The target is Ankyrin, from Exobasidiomycetes.

Target sequence: MSDNDGATPEEQLLFACRTDNLDLFQTLITSEENPQLNVNTTDRFGMTPLHICVLYQSTEVLPLLLEEEVDVDLREKGKGDTPLHVAMRIEDSDNEEMRNWLVEQLLSAGADPKVRNSANEKPEDLLLGSAKESEKGQEVRRMLRDAEAENTFASKGDVVDEDAEPSDDEPPSDED

Starting binder sequence: SNALALRLLYRIMLRMLKALDPDMDEEEVEEELEEVYEIMLELAEEMGITDPEEIEEAWERLEARYRRRRRYRRSRRR

Computed backbone of the complex, before any changes:
């Protein structure tokens, strides 16, 4: 339906992502009235639905959004951050597990941990100070390094970086 | 309507790729990807998606995404 009473489909998509509104999200994605819905739309700051889901920690919508043809590495206008950079800016010690879950979702969807923002920072570079030394900080650094397909040419045999039992990659959910 | 079909096709194929055995070796992966691509072509035809460039572009993104995910997941398991 058009904008007679308000937001465009793309604006509604961004709103669904900001508010973790699964019903609205699904309605928009499946609607035959919006066949050309742009899942890579941006707000005035260049934030895509994916950036918004990560920023607002929209854990219900994010996995479904990642099943759409999103470009997981788009950069927003301000800092040039990809969604992976946005996840790594979560500094609160009470949110380290959420940060790592978001990073896992993005890396499993093919996000590139080597993309640099406007300050020439990779997502890993945003982990600062004592956050690098915590158990969850060390884990997220490993996740990012494990995702670097083109890490040093010596890394073809980088199975030597396997130094732990297979880690749990099941967030609290029943997905298969 | 054609755009909606392509979005649905992409989602179906992505789910199919995510369901592949994570422990396949490289030879098995190549065989499975070839089979998945053939399924994609059959579904595209049934759904009325006729532009071969759209199908090829979608497959290239799906395959690249699958290979990055596989590489990451295998690194994590080791």
């Amino acid at each position: 339906m058009s904008d007679n009473d308000g937001a465009t489909p793309e604006e509604q998509l961004l709103f669904a992502c900001r508010t973790d509104n699964l019903d609205l999200f699904q309605t928009l994605i499946t609607s035959e009235e919006n066949p050309q819905l742009n899942v890579n739309t941006t707000d005035r700051f260049g934030m895509t639905p994916l950036h918004i889901c990560v920023l607002y920690q929209s854990t219900e919508v994010l996995p479904l959004l990642l099943e759409e043809e999103v470009d997981v590495d788009l950069r927003e206008k301000g800092k040039g951050d990809t969604p992976l950079h946005v996840a790594m800016r979560i500094e609160d010690s009470d949110n380290e597990e959420m940060r790592n879950w978001l990073v896992e979702q993005l890396l499993s969807a093919g996000a590139d941990p080597k993309v640099r923002n406007s300050a020439n920072e990779k997502p890993e570079d945003l982990l600062l100070g004592s956050a690098k030394e915590s158990e969850k900080g060390q884990e997220v650094r490993r996740m990012l390094r494990d995702a670097e397909a083109e890490n040093t040419f010596a890394s073809k045999g980088d199975v030597v970086d396997e130094d732990a039992e297979p880690s749990d990659d099941e967030p609290p959910s029943d997905e298969d | 309507s054609n755009a909606l079909a392509l979005r649905l096709l992409y989602r179906i194929m992505l789910r199919m790729l995510k369901a592949l055995d994570p422990d396949m070796d490289e030879e098995e992966v190549e065989e499975e990807l070839e089979e998945v691509y053939e399924i994609m072509l059959e579904l595209a035809e049934e759904m009325g998606i006729t532009d071969p460039e759209e199908i090829e572009e979608a497959w290239e993104r799906l395959e690249a995404r699958y290979r990055r995910r596989r590489r990451y997941r295998r690194s994590r398991r080791r």

All structures and outcomes here were predicted computationally, and none was tested by experiment.

## Candidate 1: position 69

Changing the binder's R to E at position 69 was predicted to diminish binding sharply. R69, in helix 3, had rested against target S108 and hydrogen-bonded to its backbone, whereas the variant could not be placed reliably on the target. A carboxylate cannot donate that bond and may be repelled by this acidic target. The starting design was kept.

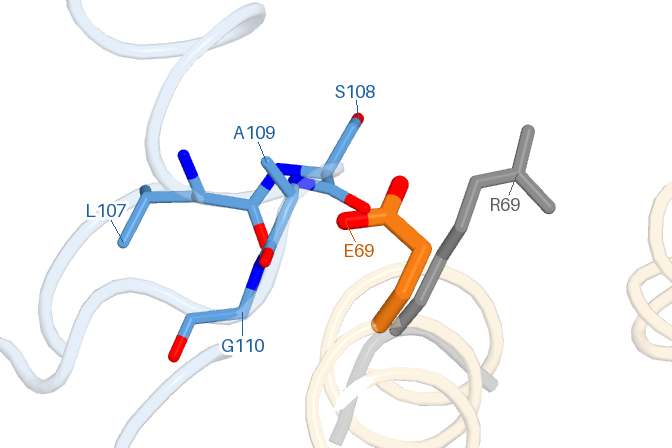
R to E at position 69, overlaid on the earlier pose near target S108 and A109, with the old side chain gray, the new one orange and target residues blue. Only one of the repeated predictions is pictured each time, with dashes for its possible hydrogen bonds; the discussion ignores those that don't recur across predictions.

## Candidate 2: position 73

With R to A at position 73, the binder was predicted to bind far worse. R73, in helix 3, had made no lasting contact with the target, yet the variant had no dependable binding mode. The contacts did not explain the loss, and the substitution was dropped.

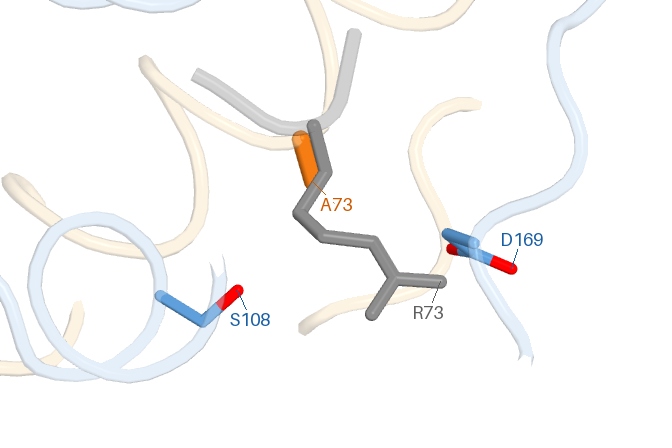
R to A at position 73, overlaid on the earlier pose, with target S108 and D169.

## Candidate 3: position 77

R to A at position 77 was predicted to be tolerated, with little change in binding. Neither side chain engaged the target from this end of helix 3, although the binder moved and its R11 gained a contact with target E68. The starting design remained the best design so far.

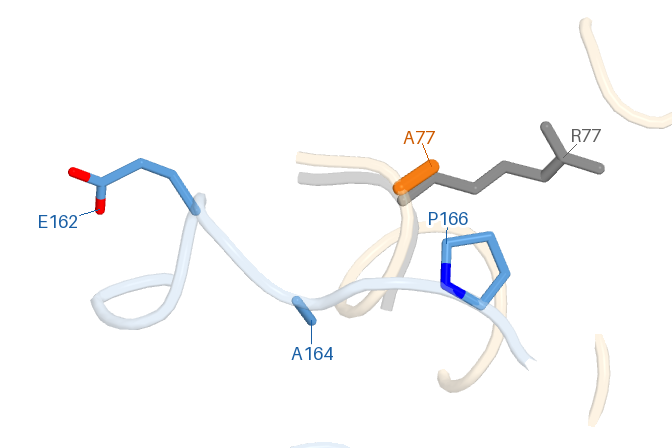
R to A at position 77, with target E162, A164 and P166.

## Candidate 4: position 71

The substitution R to E at position 71 was predicted to be severely damaging. R71, in helix 3, had lain against target A149, and the variant's placement was uncertain. A negative charge near target D146 and E150 could be unfavorable. R71 was retained.

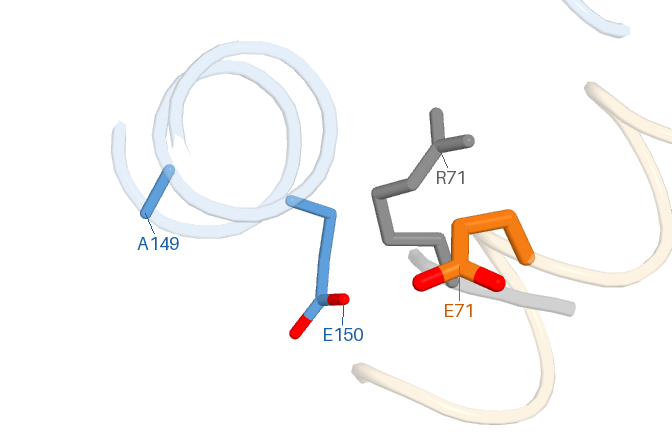
R to E at position 71, with target A149 and E150.

## Candidate 5: positions 4 and 71

Together, L to Y at position 4 and R to K at position 71 were expected to reduce affinity greatly. Binder L4, in helix 1, had touched target E32 and P35, while R71 had met target A149. No convincing complex emerged for the variant. The aromatic ring may have fitted poorly, or lysine may have lacked arginine's reach despite its matching charge. The effects could not be separated, and neither substitution was kept.

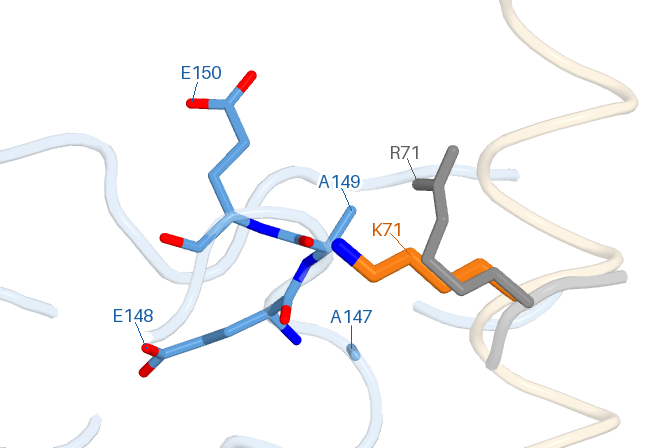
R to K at position 71, overlaid on the earlier pose near target A149 and E150.

## Candidate 6: positions 18 and 68

This candidate combined K to R at position 18 with R to E at position 68, and was predicted to bind much worse. Binder K18, in helix 1, had only grazed target E67, while R68, in helix 3, had leaned on target G110 and hydrogen-bonded to its backbone. The variant's position on the target was unresolved. Reversing the charge at 68 seemed the likelier cause, but it was not tested alone. Both were discarded.

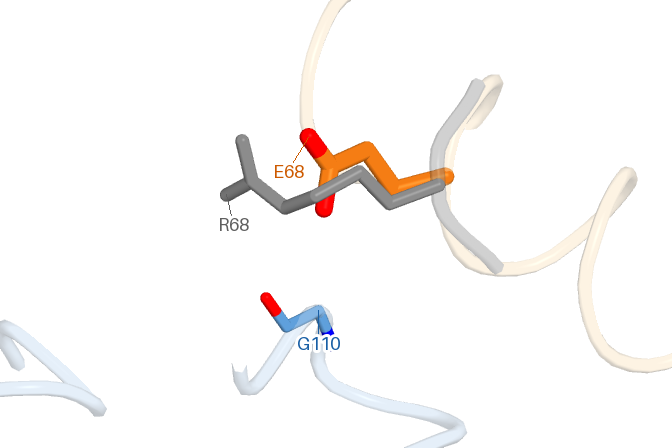
R to E at position 68, with target G110.

## Candidate 7: positions 75 and 78

S to R at position 75, paired with R to H at position 78, was predicted to diminish binding heavily. Binder S75, in helix 3, had sat against target D146 and hydrogen-bonded to its backbone, whereas the terminal R78 had no regular partner. The variant could not be placed with certainty. Arginine may have been too bulky at 75, though the pairing left that open. Neither was adopted.

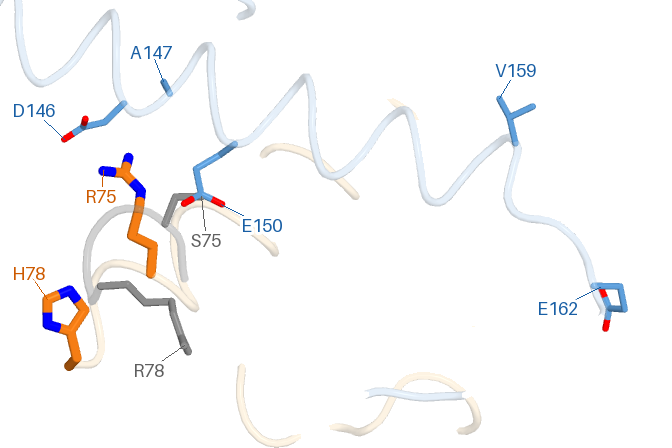
S to R at position 75 and R to H at position 78, with target residues including D146, E150 and E162.

## Candidate 8: position 75

S to A at position 75 was predicted to boost binding. Alanine gave up serine's hydrogen bond to the backbone of target D146 but stayed in contact with that residue as the binder settled differently. The bond was evidently dispensable, and a small side chain that favors helices may have suited this close approach. This became the best design so far.

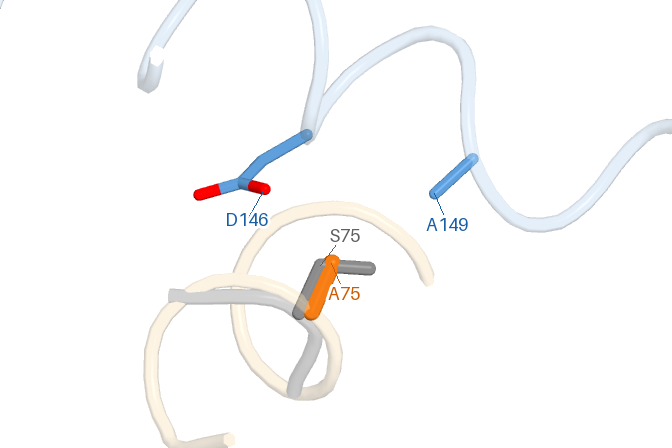
S to A at position 75, with target D146 and A149.

## Candidate 9: positions 35 and 69

E to K at position 35 and R to M at position 69 were jointly expected to enhance affinity. Position 35, in the binder's helix 2, stayed clear of the target in both forms. M69 exchanged arginine's contact and backbone hydrogen bond at target S108 for a contact with target A109. Binder R65 gained a hydrogen bond to the backbone of target E68, while binder R68 lost a salt bridge to target D73 and binder R76 lost contact with target M143.

Methionine may suit the small nonpolar surface of A109, and K35 may have improved the overall charge match, but neither could be credited alone. Position 69 evidently could do without a positive charge, even though glutamate had fared badly there. Both substitutions were carried forward alongside A75.

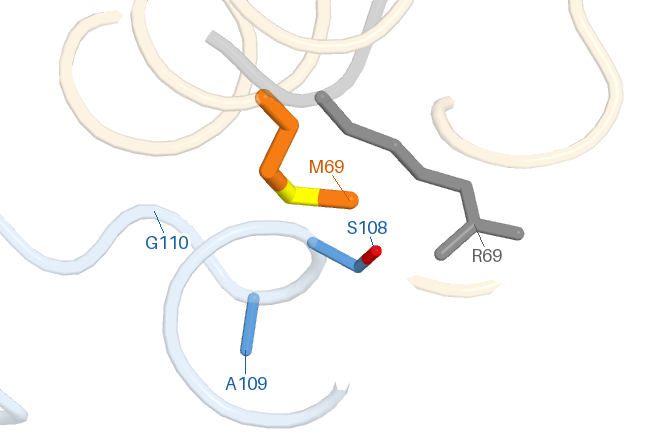
R to M at position 69, with target S108, A109 and G110.

## Candidate 10: position 61

Replacing R with N at position 61 was predicted to leave binding about the same. The arginine's salt bridge from helix 3 to target E69 gave way to a glancing contact. Meanwhile, binder R15 came to rest against target E67 and binder K18 formed a salt bridge with it, possibly offsetting the loss. R61 was kept.

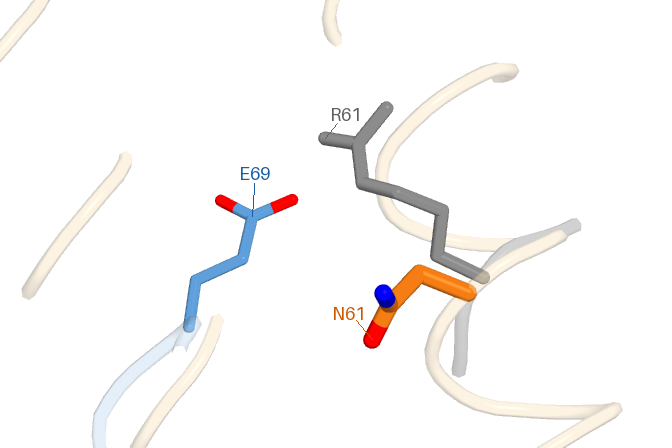
R to N at position 61, with target E69.

## Candidate 11: position 4

L to M at position 4 was predicted to be tolerated, without a clear gain. Leucine had touched target E32 and P35, and methionine kept P35 while trading E32 for target T30. Either aliphatic side chain appeared able to cover the proline ring. The best design so far retained L4.

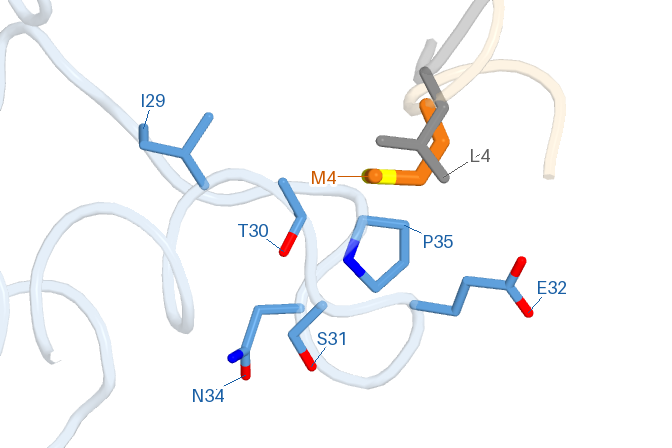
L to M at position 4, with target residues including T30, E32 and P35.

## Candidate 12: position 7

The candidate with R to L at position 7 was predicted to bind far worse. From helix 1, R7 had hydrogen-bonded to the backbone of target I29, N34 and P35. Leucine's side chain cannot make such bonds, and it merely brushed target E69 in a rearranged complex. Binder L4 lost contact with target E32, as did binder R11 with target E67. Binder R68 gained a contact and salt bridge with target D112, which did not compensate. R7 probably anchored this end of the interface, and it was retained.

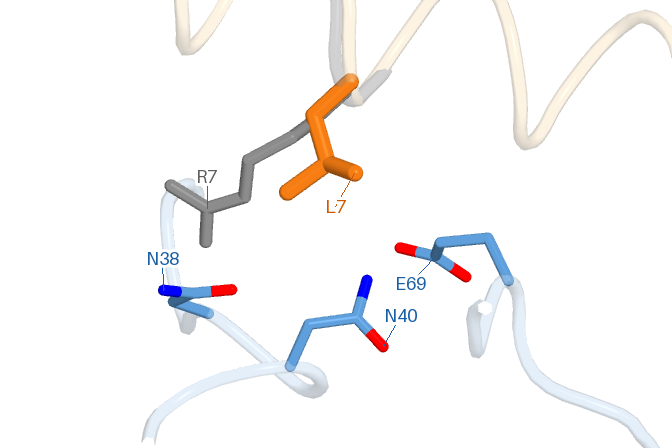
R to L at position 7, with the old binder overlaid on the new pose and target N38, N40 and E69.

## Candidate 13: position 78

R to Y at position 78 was predicted to make little difference to binding. Neither residue at the binder's tip held on to the target, which suggested that this position contributed little. The substitution was not carried forward.

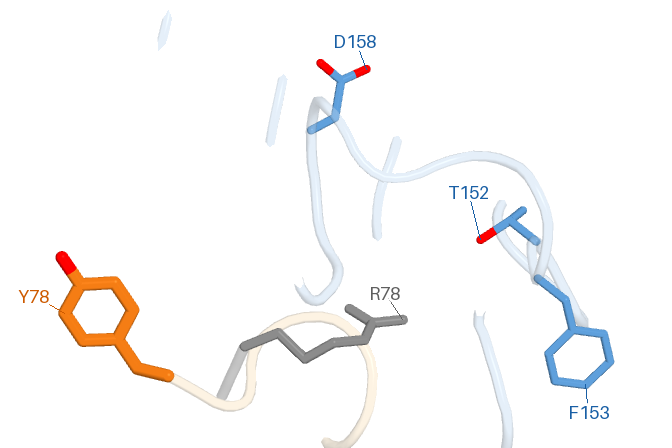
R to Y at position 78, with target T152, F153 and D158.

## Candidate 14: position 14

Changing L to F at position 14 was predicted to be advantageous. Both side chains lay against target E67 from helix 1, and the broader ring may have covered more of the glutamate's nonpolar stem. Binder R15 also gained a close contact with E67, while binder R11 lost its own. F14 joined K35, M69 and A75 in the best design so far.

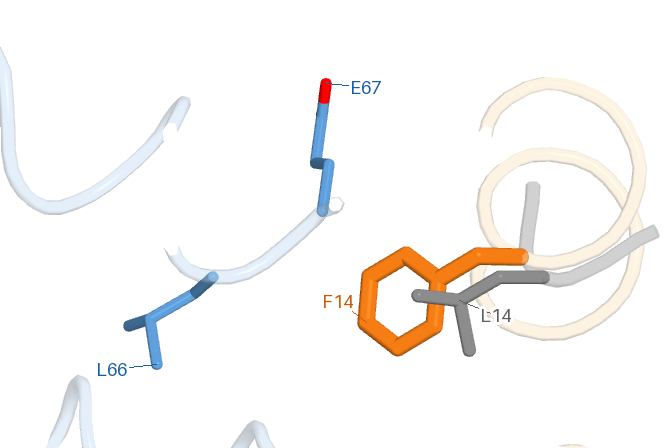
L to F at position 14, with target L66 and E67.

## Candidate 15: position 72

Y to N at position 72 was expected to reduce affinity. Y72, in helix 3, had hydrogen-bonded to target E104 and nestled among target E104, L107, S108, M143, D146 and A147. Of these contacts, asparagine kept only L107, while forming hydrogen bonds to target N151 and the backbone of L107 and A111. The binder moved, and its R76 traded a contact and salt bridge with target D146 for a hydrogen bond to S108. The new polar bonds apparently could not replace a ring filling this partly hydrophobic site, so Y72 stayed.

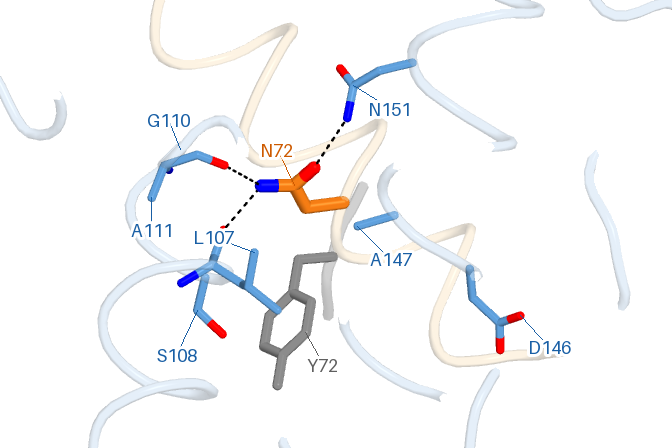
Y to N at position 72, with target residues including L107, A111 and N151.

## Candidate 16: position 76

R to M at position 76 was predicted to diminish binding. R76, late in helix 3, had lain along target D146 and formed a salt bridge with it, whereas methionine only skimmed target E104 and D146. A long neutral side chain seemed a poor replacement for a positive one between these acids. R76 was kept.

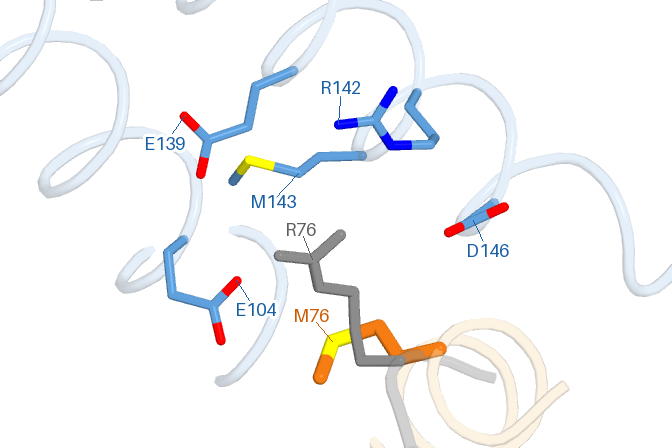
R to M at position 76, with target residues including E104, M143 and D146.

## Candidate 17: position 25

D to E at position 25 was predicted to have essentially no effect on binding. The substitution preserved the charge in a binder loop, and neither residue engaged the target. It was not adopted.

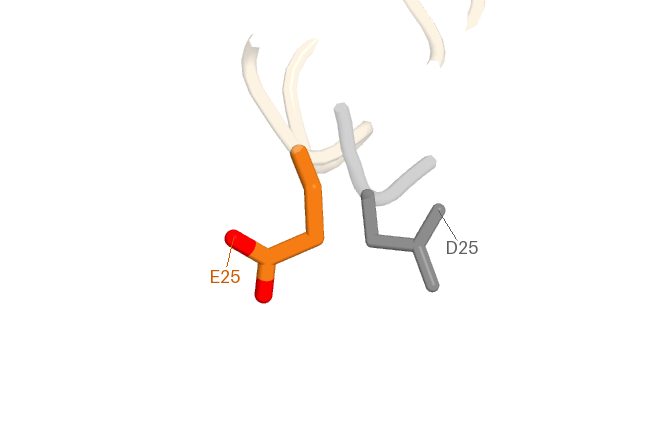
D to E at position 25, with no target residue near enough to be drawn.

## The resulting design

Candidate 14 was the best overall and was predicted to bind far better than the starting design, with a confidently modelled interface. It carried L to F at position 14, E to K at position 35, R to M at position 69 and S to A at position 75.

Final binder sequence: SNALALRLLYRIMFRMLKALDPDMDEEEVEEELEKVYEIMLELAEEMGITDPEEIEEAWERLEARYRRMRRYRRARRR

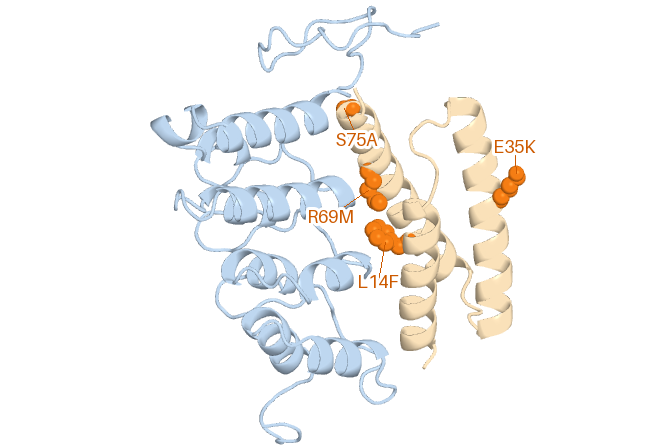
The whole final complex, with the target pale blue, the binder pale orange and the side chains that differ from the start as orange spheres.

## What the predictions favored

The predictions favored a binder that met this acidic target with arginines and well-placed nonpolar side chains on helices 1 and 3. In helix 1, they favored R7 for hydrogen bonds to the backbone of target I29, N34 and P35, L or M at position 4 against target P35, and F over L at position 14 against target E67. Binder Y10, R11 and R15 also engaged target E67 to E69, but were never varied.

In helix 3, they favored the large ring of Y72 near target L107 and M143, with a small A75 and a positive R76 at target D146. M69, which touched target S108 and A109, was favored in combination with K35. Binder R65 and R68 hydrogen-bonded to the target backbone, and R68 and R71 formed salt bridges with target D112 and E150, respectively. R61 was replaceable by N, and positions 25, 77 and 78 tolerated the single substitutions tried.

The predictions argued against glutamate at binder positions 69 and 71, and less certainly at 68, against nonpolar replacements for R7 or R76, and against shrinking Y72. Bulk at position 75 was suspect but was never tested alone. They also favored keeping R73, even though it had no persistent contact with the target.